# Reading an Interface Round by Round: a Minibinder Against TsaE

Target, TsaE from Bacteroidota (possibly one domain of it): MTENNFSQKITTLKGLEKAAKQLIDWFPDQRVFAFYGKMGAGKTTFIQAVCRILGTPDNVTSPTFALINEYKTETGNSIFHFDFYRIKDMEEAFDLGYEDYFYSGQHCLIEWPEKIEPLLPPKYVEVKIEVGKDEERFLSAKLV
Starting binder, a 67-residue minibinder: SEYAEALKEYSPEEIAEGRAIQKERLKKEFADPEKKAELLAKLAKMPEAYAMERLEILKERRKKAQQ

Predicted starting complex, target first:
């Protein structure tokens, strides 16, 4: 019956950091976050903020042909950052060993999850980023 | 997670061997359009099925090693 829904309007860089913290705090027991949004919506920029909230000092950039980057937090945990934009066949996700990441208990931040929809775990946070006027962003999220 | 906890009972070598066996099965499934569609449909209904299959393979291999 009840779903945890979350929404925020983001207009500044300070607002971006606040929204990232609020997202993590709103879903404290969740680890898999799937980010939906059109090219240029700011998914990678938002994921950078999430990684900072989770405690990584690493430079965060979208993975390219490797499909995944791993960042270490100061506590020794891992953050797995996926970008499936360039995937040509879902078999590549199996070759990557996606199941070992999605079911690791570590944070997984997934760009272009629609490319691998059948492989998403039974429960995950669906995050949508929509572009408004004047570089405004609307972030919404729910537990699936 | 239950998957991550279950894997702790196996050595890195056992896990790698199970992955290799599963990859060989997967190659056959992806080479046949009907089997590929069936796999993806199964995962759409039960996303954890592939991870659980890994655990079943590991369990079966241990049973054989004890015989």
């Amino acid at each position: 019956m009840t779903e945890n829904n979350f929404s925020q309007k983001i207009t500044t860089l300070k607002g971006l950091e606040k929204a990232a913290k609020q997202l993590i705090d709103w879903f404290p027991d969740q680890r898999v976050f799937a980010f939906y949004g059109k090219m240029g919506a700011g998914k990678t920029t938002f994921i950078q903020a999430v990684c900072r909230i989770l405690g990584t000092p690493d430079n965060v950039t979208s993975p390219t042909f490797a499909l995944i980057n791993e960042y270490k937090t100061e506590t020794g945990n891992s953050i797995f950052h996926f970008d499936f934009y360039r995937i040509k066949d879902m078999e590549e996700a199996f070759d990557l060993g996606y199941e070992d990441y999605f079911y690791s208990g570590q944070h997984c931040l997934i760009e272009w999850p629609e490319k691998i929809e059948p492989l998403l775990p039974p429960k995950y946070v669906e995050v949508k980023i929509e572009v408004g006027k004047d570089e405004e962003r609307f972030l919404s999220a729910k537990l699936v | 997670s239950e998957y991550a906890e279950a894997l702790k009972e196996y050595s890195p070598e056992e896990i790698a061997e199970g992955r290799a066996i599963q990859k060989e099965r997967l190659k056959k499934e992806f080479a046949d359009p009907e089997k590929k569609a069936e796999l993806l449909a199964k995962l759409a209904k039960m996303p954890e099925a592939y991870a659980m299959e890994r655990l079943e393979i590991l369990k079966e291999r241990r049973k054989k090693a004890q015989q």

TsaE is the tRNA threonylcarbamoyladenosine biosynthesis protein, which helps bacteria make a tRNA modification. The site on it has two characters. One part is greasy: the target's Met90, Phe94, Pro118 and Leu119, with Leu120, Pro121 and Pro122 in a nearby loop. The other is acidic: Asp89, Glu91, Asp95, Glu99 and Asp100. The target's Tyr98, Tyr103, Ser104 and Gly105 complete the surface.

The binder meets this site with four helices and the loops around them. Each round makes one or two substitutions in the parent, the best binder so far, and a variant predicted to bind tighter becomes the next parent. Structures and binding changes here are all computed; none has been confirmed by measurement.

## Round 1: lysine 23 to glutamate

It is lysine 23 to glutamate that is being evaluated, and the resulting binder is predicted to be looser than the parent. Lys23 sits on helix 2, where it only grazes the target's Asp95. Glu23 keeps no steady contact. A likely reason is charge: an acid replaces a base beside an acidic residue. The parent stays.

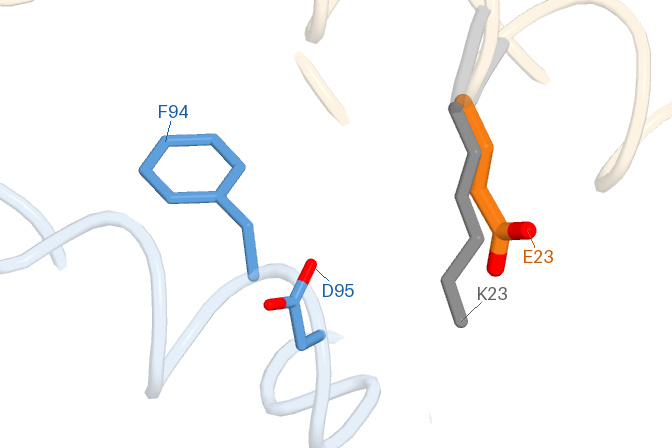
Lysine 23 to glutamate in close-up, with the old side chain gray, the new one orange, and the target's Phe94 and Asp95 blue. Each close-up shows one of several predicted models, with close polar atoms joined by dashes; some don't hold up in repeat predictions, and the text doesn't count them.

## Round 2: lysine 23 to arginine and proline 47 to alanine

Introduced together, lysine 23 to arginine and proline 47 to alanine are predicted to be a large setback for binding. Pro47 lies in the loop before helix 4. Its backbone hydrogen-bonds to the target's Tyr103, and its ring packs against the target's Pro121 and Pro122. The model cannot place the variant reliably, so its new contacts are unknown. Alanine offers less greasy surface, which may matter, but the pair cannot be separated here. The parent stays.

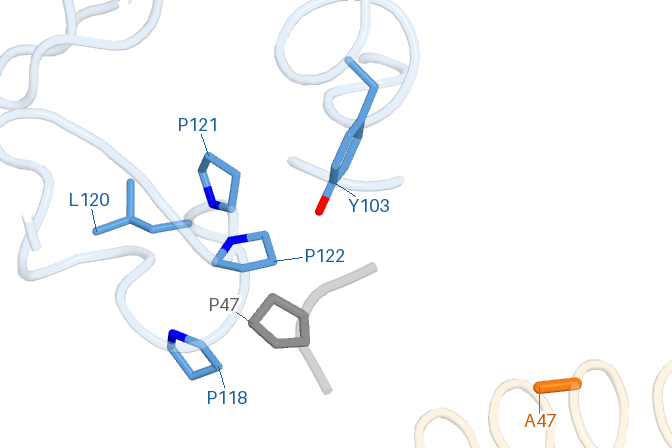
Proline 47 to alanine, with the variant laid onto the earlier pose, near the target's Tyr103, Pro118, Leu120, Pro121 and Pro122.

## Round 3: lysine 27 to histidine and glutamate 48 to tryptophan

Next come lysine 27 to histidine and glutamate 48 to tryptophan. Predicted call: strongly reduces binding. On helix 2, Lys27 lightly touches the target's Glu91, and His27 gains a hydrogen bond to it. On helix 4, Glu48 packs against the target's Tyr103 and hydrogen-bonds to it through its backbone; Trp48 packs on Pro122 instead. The binder's Leu43 also loses the target's Pro118. Losing the Tyr103 contacts may outweigh the gain at Glu91, though the pair hides each share. The parent stays.

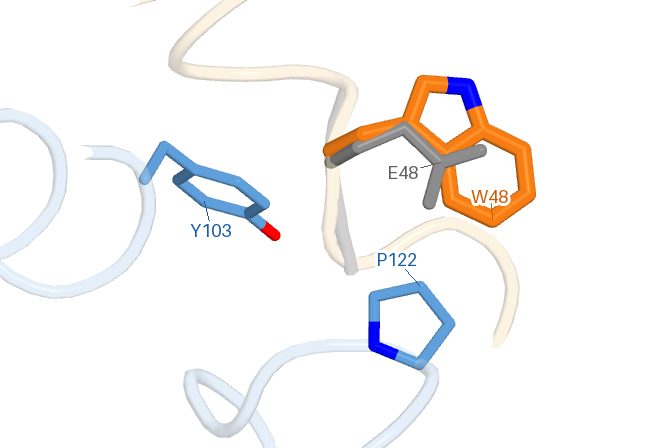
Glutamate 48 to tryptophan in close-up, with the target's Tyr103 and Pro122.

## Round 4: arginine 19 to phenylalanine

It is arginine 19 to phenylalanine that is being evaluated, and the resulting binder is predicted to be looser than the parent. Arg19, on helix 2, forms a salt bridge with the target's Asp100. Phe19 gives that up and packs on the target's Gly97, while the binder's Tyr3 picks up Glu99. The contacts do not settle whether the lost charge pair or the new bulky ring is to blame. The parent stays.

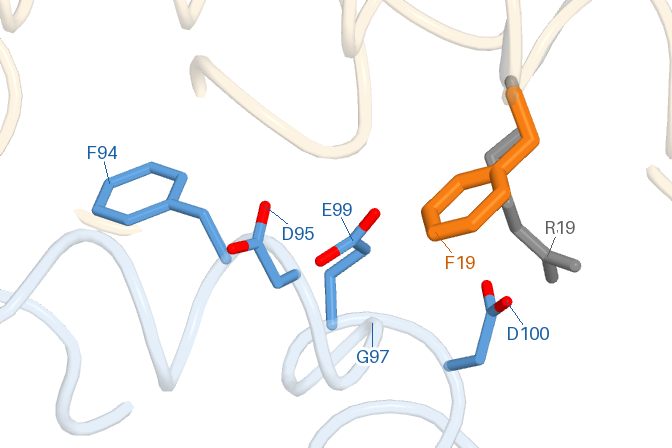
Arginine 19 to phenylalanine in close-up, with the target's Phe94, Asp95, Gly97, Glu99 and Asp100.

## Round 5: phenylalanine 30 to glutamine

Introduced into this binder, phenylalanine 30 to glutamine is predicted to be a setback for binding. Phe30, on helix 2, packs on the target's Met90, Glu91 and Phe94. Gln30 keeps only a faint touch on Glu91. Neighbors suffer too: the binder's Lys36 loses its salt bridge with Asp89, Leu40 loses Met90, and Leu43 loses Pro118. A polar side chain is probably a poor substitute for a ring against this greasy surface. The parent stays.

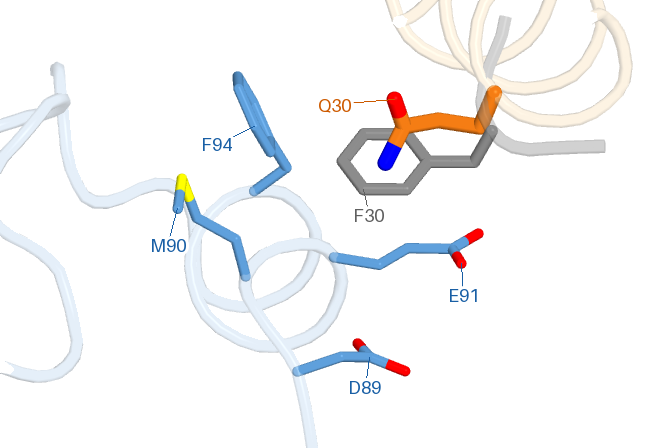
Phenylalanine 30 to glutamine in close-up, with the target's Asp89, Met90, Glu91 and Phe94.

## Round 6: leucine 43 to phenylalanine

Now leucine 43 to phenylalanine. Predicted call: reduces binding. Leu43, on helix 3, packs on the target's Phe94 and Pro118. Phe43 keeps both and adds Leu119, and the binder's Lys23 gains a hydrogen bond to the backbone of Asp95. More contact does not mean tighter predicted binding here; the larger ring may simply fit less well. The parent stays.

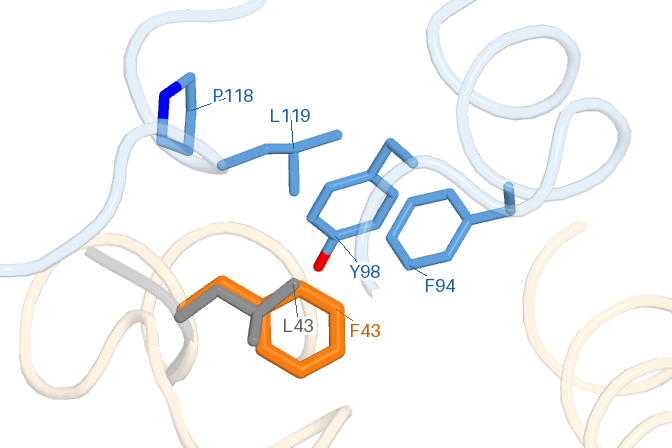
Leucine 43 to phenylalanine in close-up, with the target's Phe94, Tyr98, Pro118 and Leu119.

## Round 7: arginine 54 to lysine

It is arginine 54 to lysine that is being evaluated, and the resulting binder is predicted to be tighter than the parent. On helix 4, Arg54 forms salt bridges with the target's Glu99 and Asp100. Lys54 keeps both and also packs on Glu99, while Leu43 loses Pro118. The positive charge this acidic pair suits is preserved, but the contacts do not fully explain why lysine beats arginine. Lys54 is carried forward in the new parent.

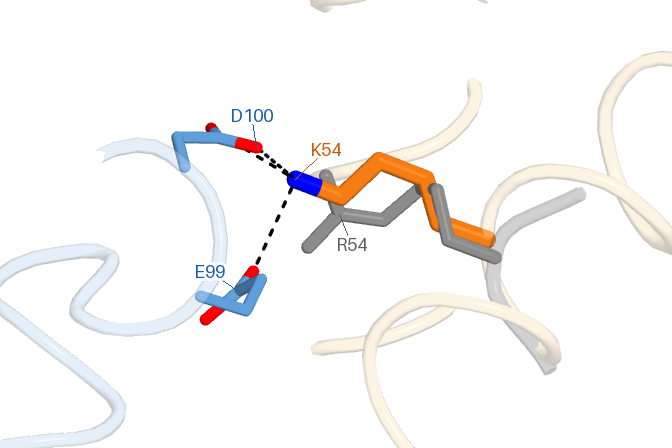
Arginine 54 to lysine in close-up, with the target's Glu99 and Asp100.

## Round 8: proline 47 to methionine

Introduced into this binder, proline 47 to methionine is predicted to be a large setback for binding. Pro47 still holds the target's Tyr103 through its backbone and packs on Pro121 and Pro122. With Met47, the model again yields no dependable placement. Methionine is greasy too, so hydrophobic character alone does not seem to be enough; proline's rigid shape may matter. The parent stays.

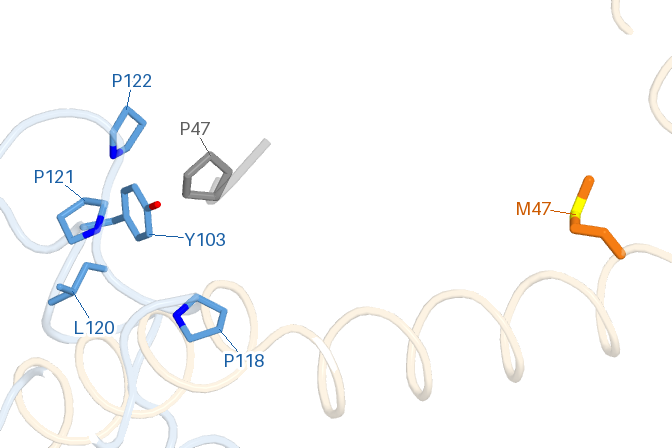
Proline 47 to methionine, with the variant laid onto the earlier pose, near the target's Tyr103, Pro118, Leu120, Pro121 and Pro122.

## Round 9: alanine 4 to glycine and phenylalanine 30 to histidine

Next come alanine 4 to glycine and phenylalanine 30 to histidine. Predicted call: reduces binding. Ala4, on helix 1, packs on the target's Ser104; Gly4 only brushes Tyr103. His30 hydrogen-bonds to the target's Glu91 and packs on it, but loses Met90 and Phe94. The binder's Ser1 and Glu48 also lose their hydrogen bonds to Tyr103, while Tyr3 gains Glu99 and Leu7 gains Asp100. Trading greasy contact for polar contact at position 30 is a plausible cost, but the two changes are not separated. The parent stays.

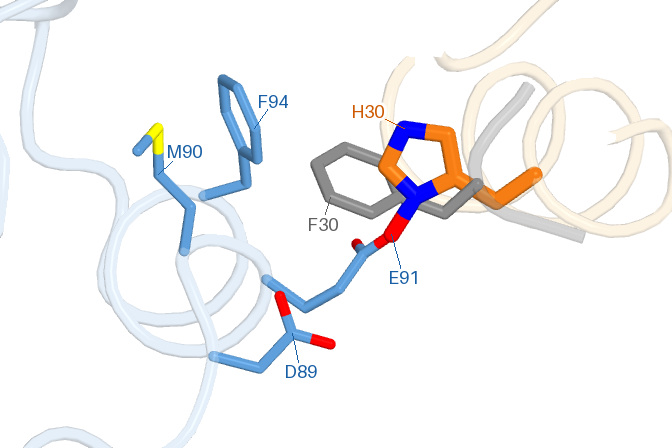
Phenylalanine 30 to histidine in close-up, with the target's Asp89, Met90, Glu91 and Phe94.

## Round 10: leucine 43 to alanine

It is leucine 43 to alanine that is being evaluated, and the resulting binder is predicted to be far looser than the parent. Leu43 packs on the target's Phe94. Ala43 loses that and rests on Pro118, while the binder's Tyr3 gains Glu99. Alanine is probably too small to cover the greasy surface here. The parent stays.

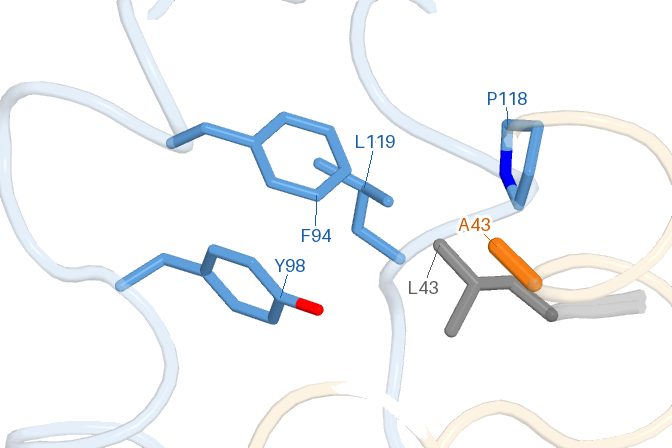
Leucine 43 to alanine in close-up, with the target's Phe94, Tyr98, Pro118 and Leu119.

## Round 11: lysine 23 to arginine and leucine 26 to tyrosine

Introduced together, lysine 23 to arginine and leucine 26 to tyrosine are predicted to be an improvement for binding. Lys23 packs on the target's Asp95 and hydrogen-bonds to its backbone. Arg23 forms salt bridges with Glu91 and Asp95 and packs on both, and on Phe94. Leu26, also on helix 2, packs on Phe94, whereas Tyr26 shows no steady contact. Elsewhere, the binder's Ala4 gains a backbone-to-backbone hydrogen bond with Tyr103, Arg19 reaches Gly97, and Leu40 reaches Phe94. Arginine's new charge pairs may help, but the pair earns the result jointly. Both changes join Lys54 in the new parent.

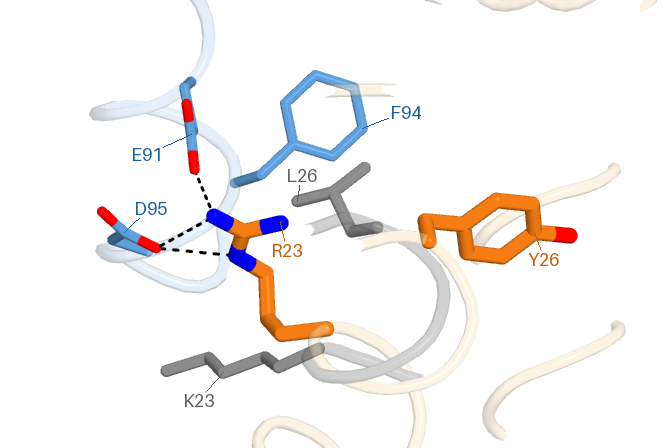
Lysine 23 to arginine and leucine 26 to tyrosine in close-up, with the target's Glu91, Phe94 and Asp95.

## Round 12: alanine 4 to histidine and alanine 44 to phenylalanine

Now alanine 4 to histidine with alanine 44 to phenylalanine. Predicted call: strongly reduces binding. Ala4 packs on the target's Ser104 and shares a backbone hydrogen bond with Tyr103. His4 gives up the latter, instead bonding to the backbone of Ser104 and packing on Gly105 as well. On helix 3, Ala44 and Phe44 both pack on the target's Pro118. Added bulk may be the trouble, at either position or both. The parent stays.

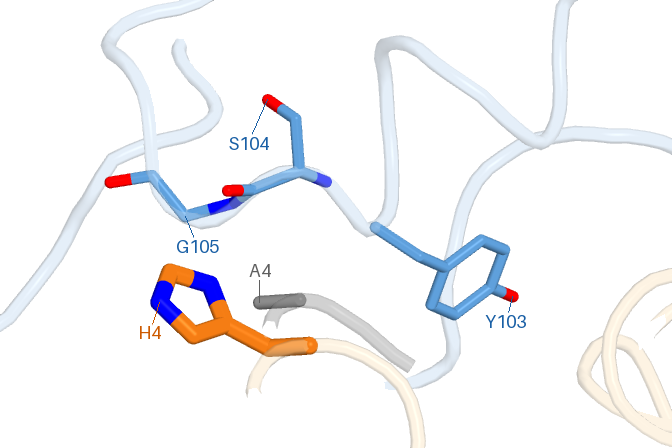
Alanine 4 to histidine in close-up, with the target's Tyr103, Ser104 and Gly105.

## Round 13: arginine 19 to alanine and proline 47 to leucine

It is arginine 19 to alanine and proline 47 to leucine that are being evaluated, and the resulting binder is predicted to be far looser than the parent. Arg19 packs on the target's Gly97 and pairs with Asp100; Pro47 holds Tyr103, Pro121 and Pro122 as before. No trustworthy placement emerges for the variant. Losing proline's shape may contribute, but the pair leaves the shares open. The parent stays.

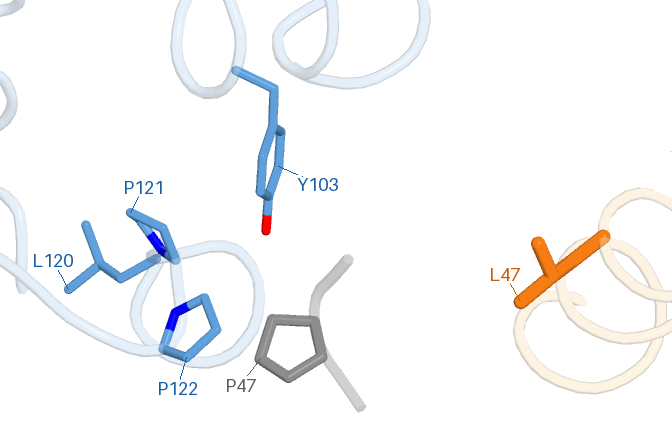
Proline 47 to leucine, with the variant laid onto the earlier pose, near the target's Tyr103, Leu120, Pro121 and Pro122.

## Round 14: leucine 40 to tyrosine

Introduced into this binder, leucine 40 to tyrosine is predicted to be a roughly neutral change for binding. Leu40, on helix 3, packs on the target's Met90 and Phe94. Tyr40 keeps both, adds Pro118, and hydrogen-bonds to the backbone of Glu91. The contacts do not explain why these additions bring no predicted gain. The parent stays, with Leu40.

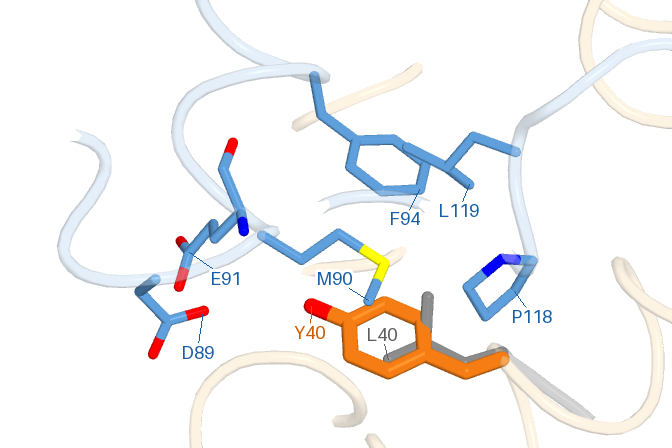
Leucine 40 to tyrosine in close-up, with the target's Asp89, Met90, Glu91, Phe94, Pro118 and Leu119.

## Round 15: tyrosine 3 to aspartate and arginine 19 to methionine

Next come tyrosine 3 to aspartate and arginine 19 to methionine. Predicted call: strongly reduces binding. Tyr3, on helix 1, packs on the target's Tyr103 and hydrogen-bonds to Asp100; Arg19 pairs with Asp100 and packs on Gly97. The variant has no reliable placement. Asp3 loses the aromatic ring and brings negative charge toward an acidic area, a plausible cost, though Met19 may share it. The parent stays.

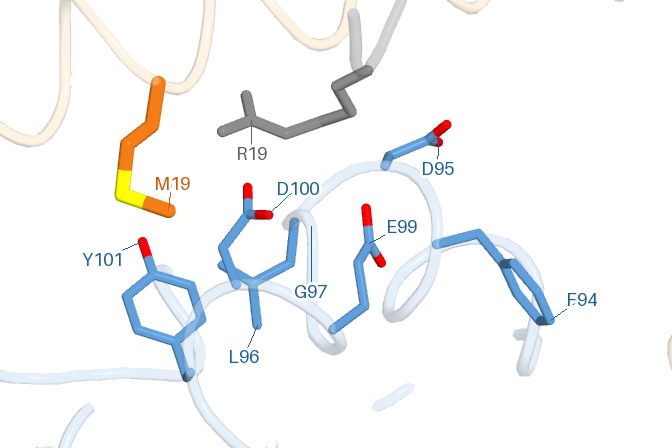
Arginine 19 to methionine, with the variant laid onto the earlier pose, near the target's Phe94, Asp95, Leu96, Gly97, Glu99, Asp100 and Tyr101.

## Round 16: alanine 44 to leucine

It is alanine 44 to leucine that is being evaluated, and the resulting binder is predicted to be far looser than the parent. Ala44 packs on the target's Pro118. Leu44 adds Met90 and Leu119, yet the binder's Ala4 loses its backbone bond to Tyr103 and its packing on Ser104, and Arg23 loses Phe94. The larger side chain may push the binder out of its preferred position. The parent stays.

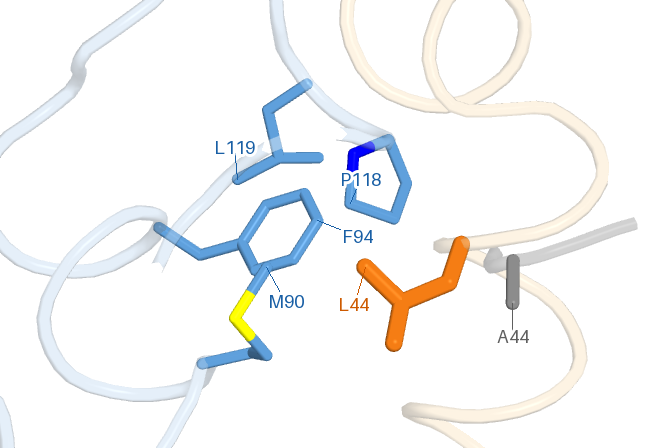
Alanine 44 to leucine, with the old binder laid onto the new pose, near the target's Met90, Phe94, Pro118 and Leu119.

## Round 17: phenylalanine 30 to alanine and lysine 36 to glycine

Introduced together, phenylalanine 30 to alanine and lysine 36 to glycine are predicted to be a large setback for binding. Phe30 packs on the target's Glu91 and Phe94, and Lys36, on helix 3, forms a salt bridge with Asp89. Neither replacement keeps a steady contact, and the binder's Leu40 loses Met90 and Phe94. The pair removes both a ring and a charge, so either loss could matter. The parent stays.

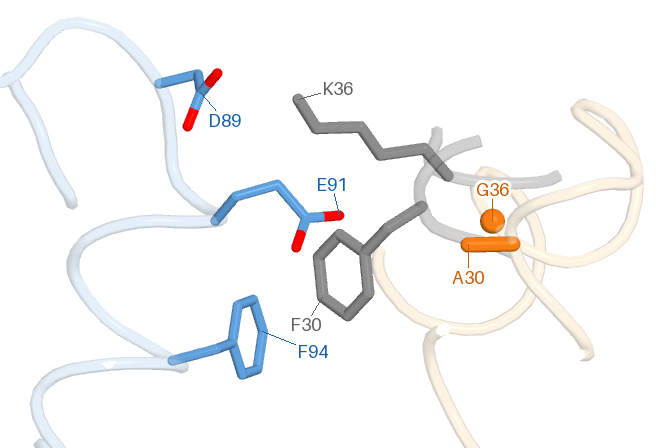
Phenylalanine 30 to alanine and lysine 36 to glycine in close-up, with the target's Asp89, Glu91 and Phe94.

## Round 18: arginine 19 to glutamate

Now arginine 19 to glutamate. Predicted call: enhances binding. Arg19 pairs with the target's Asp100 and packs on Gly97; Glu19 instead puts like charge near Asp100, which would normally be unfavorable. Meanwhile, the binder's Tyr26 gains packing on Glu91 and Phe94 and a hydrogen bond to the backbone of Asp95, though Arg23 loses Glu91 and Ala4 its backbone bond to Tyr103. Tyr26's gains may compensate, but the contacts do not settle the reason. Glu19 is carried forward.

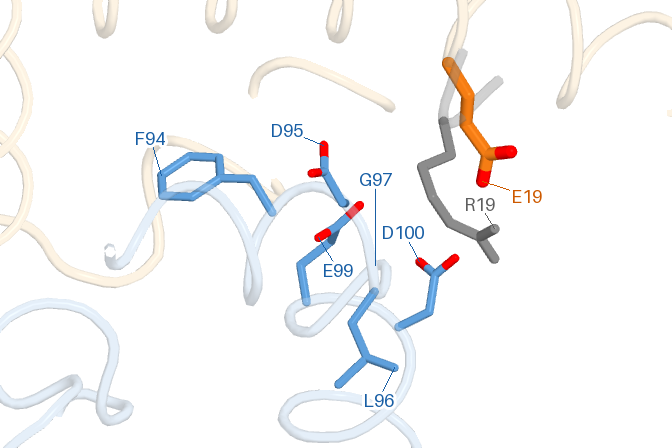
Arginine 19 to glutamate in close-up, with the target's Phe94, Asp95, Leu96, Gly97, Glu99 and Asp100.

## The overall best binder

The binder from Round 18 is the overall best, predicted to bind far tighter than the start. It carries Glu19, Arg23, Tyr26 and Lys54.

Final binder: SEYAEALKEYSPEEIAEGEAIQRERYKKEFADPEKKAELLAKLAKMPEAYAMEKLEILKERRKKAQQ

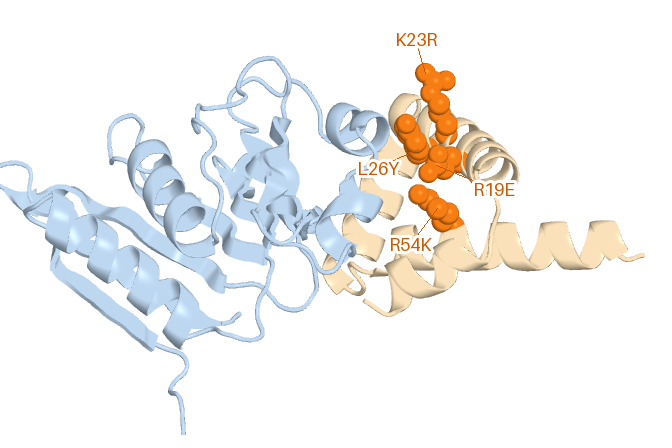
The whole final complex, with the target pale blue, the binder pale orange, and the side chains that differ from the start shown as orange spheres.

## What this target wants from a binder

Against the greasy surface around the target's Met90, Phe94 and Pro118, the predictions favor phenylalanine at 30 and leucine at 43. Position 43 seems sensitive to size: alanine and phenylalanine both fare worse. Every replacement of Phe30 loses too, though only glutamine was tried alone. Position 40 tolerates leucine or tyrosine.

Position 44 favors a small alanine. Leucine there is strongly unfavorable by itself, and phenylalanine fails as part of a pair. Ala4 also looks worth keeping, but its replacements were only tested in pairs.

Proline at 47 is the clearest choice beside the target's Tyr103, Pro121 and Pro122. Methionine alone is a large predicted setback, and alanine and leucine fail in pairs. Tyr3 and Glu48 also meet Tyr103 and are best kept, with less certainty because their changes came with others.

Facing the acids, the predictions favor lysine at 54, near Glu99 and Asp100, and a basic residue at 23, near Glu91 and Asp95, where glutamate loses. Arginine 23 and tyrosine 26 succeed together, so their separate merits remain open. Lys36, opposite Asp89, is a sensible one to keep, though it was changed only alongside Phe30.

Position 19 warns against a simple charge rule: glutamate is predicted to improve on arginine even near Asp100, while phenylalanine does not. Overall, the predictions advise against polar replacements for Phe30, extra bulk at 44, and any loss of Pro47, and against assuming that more contacts mean tighter binding.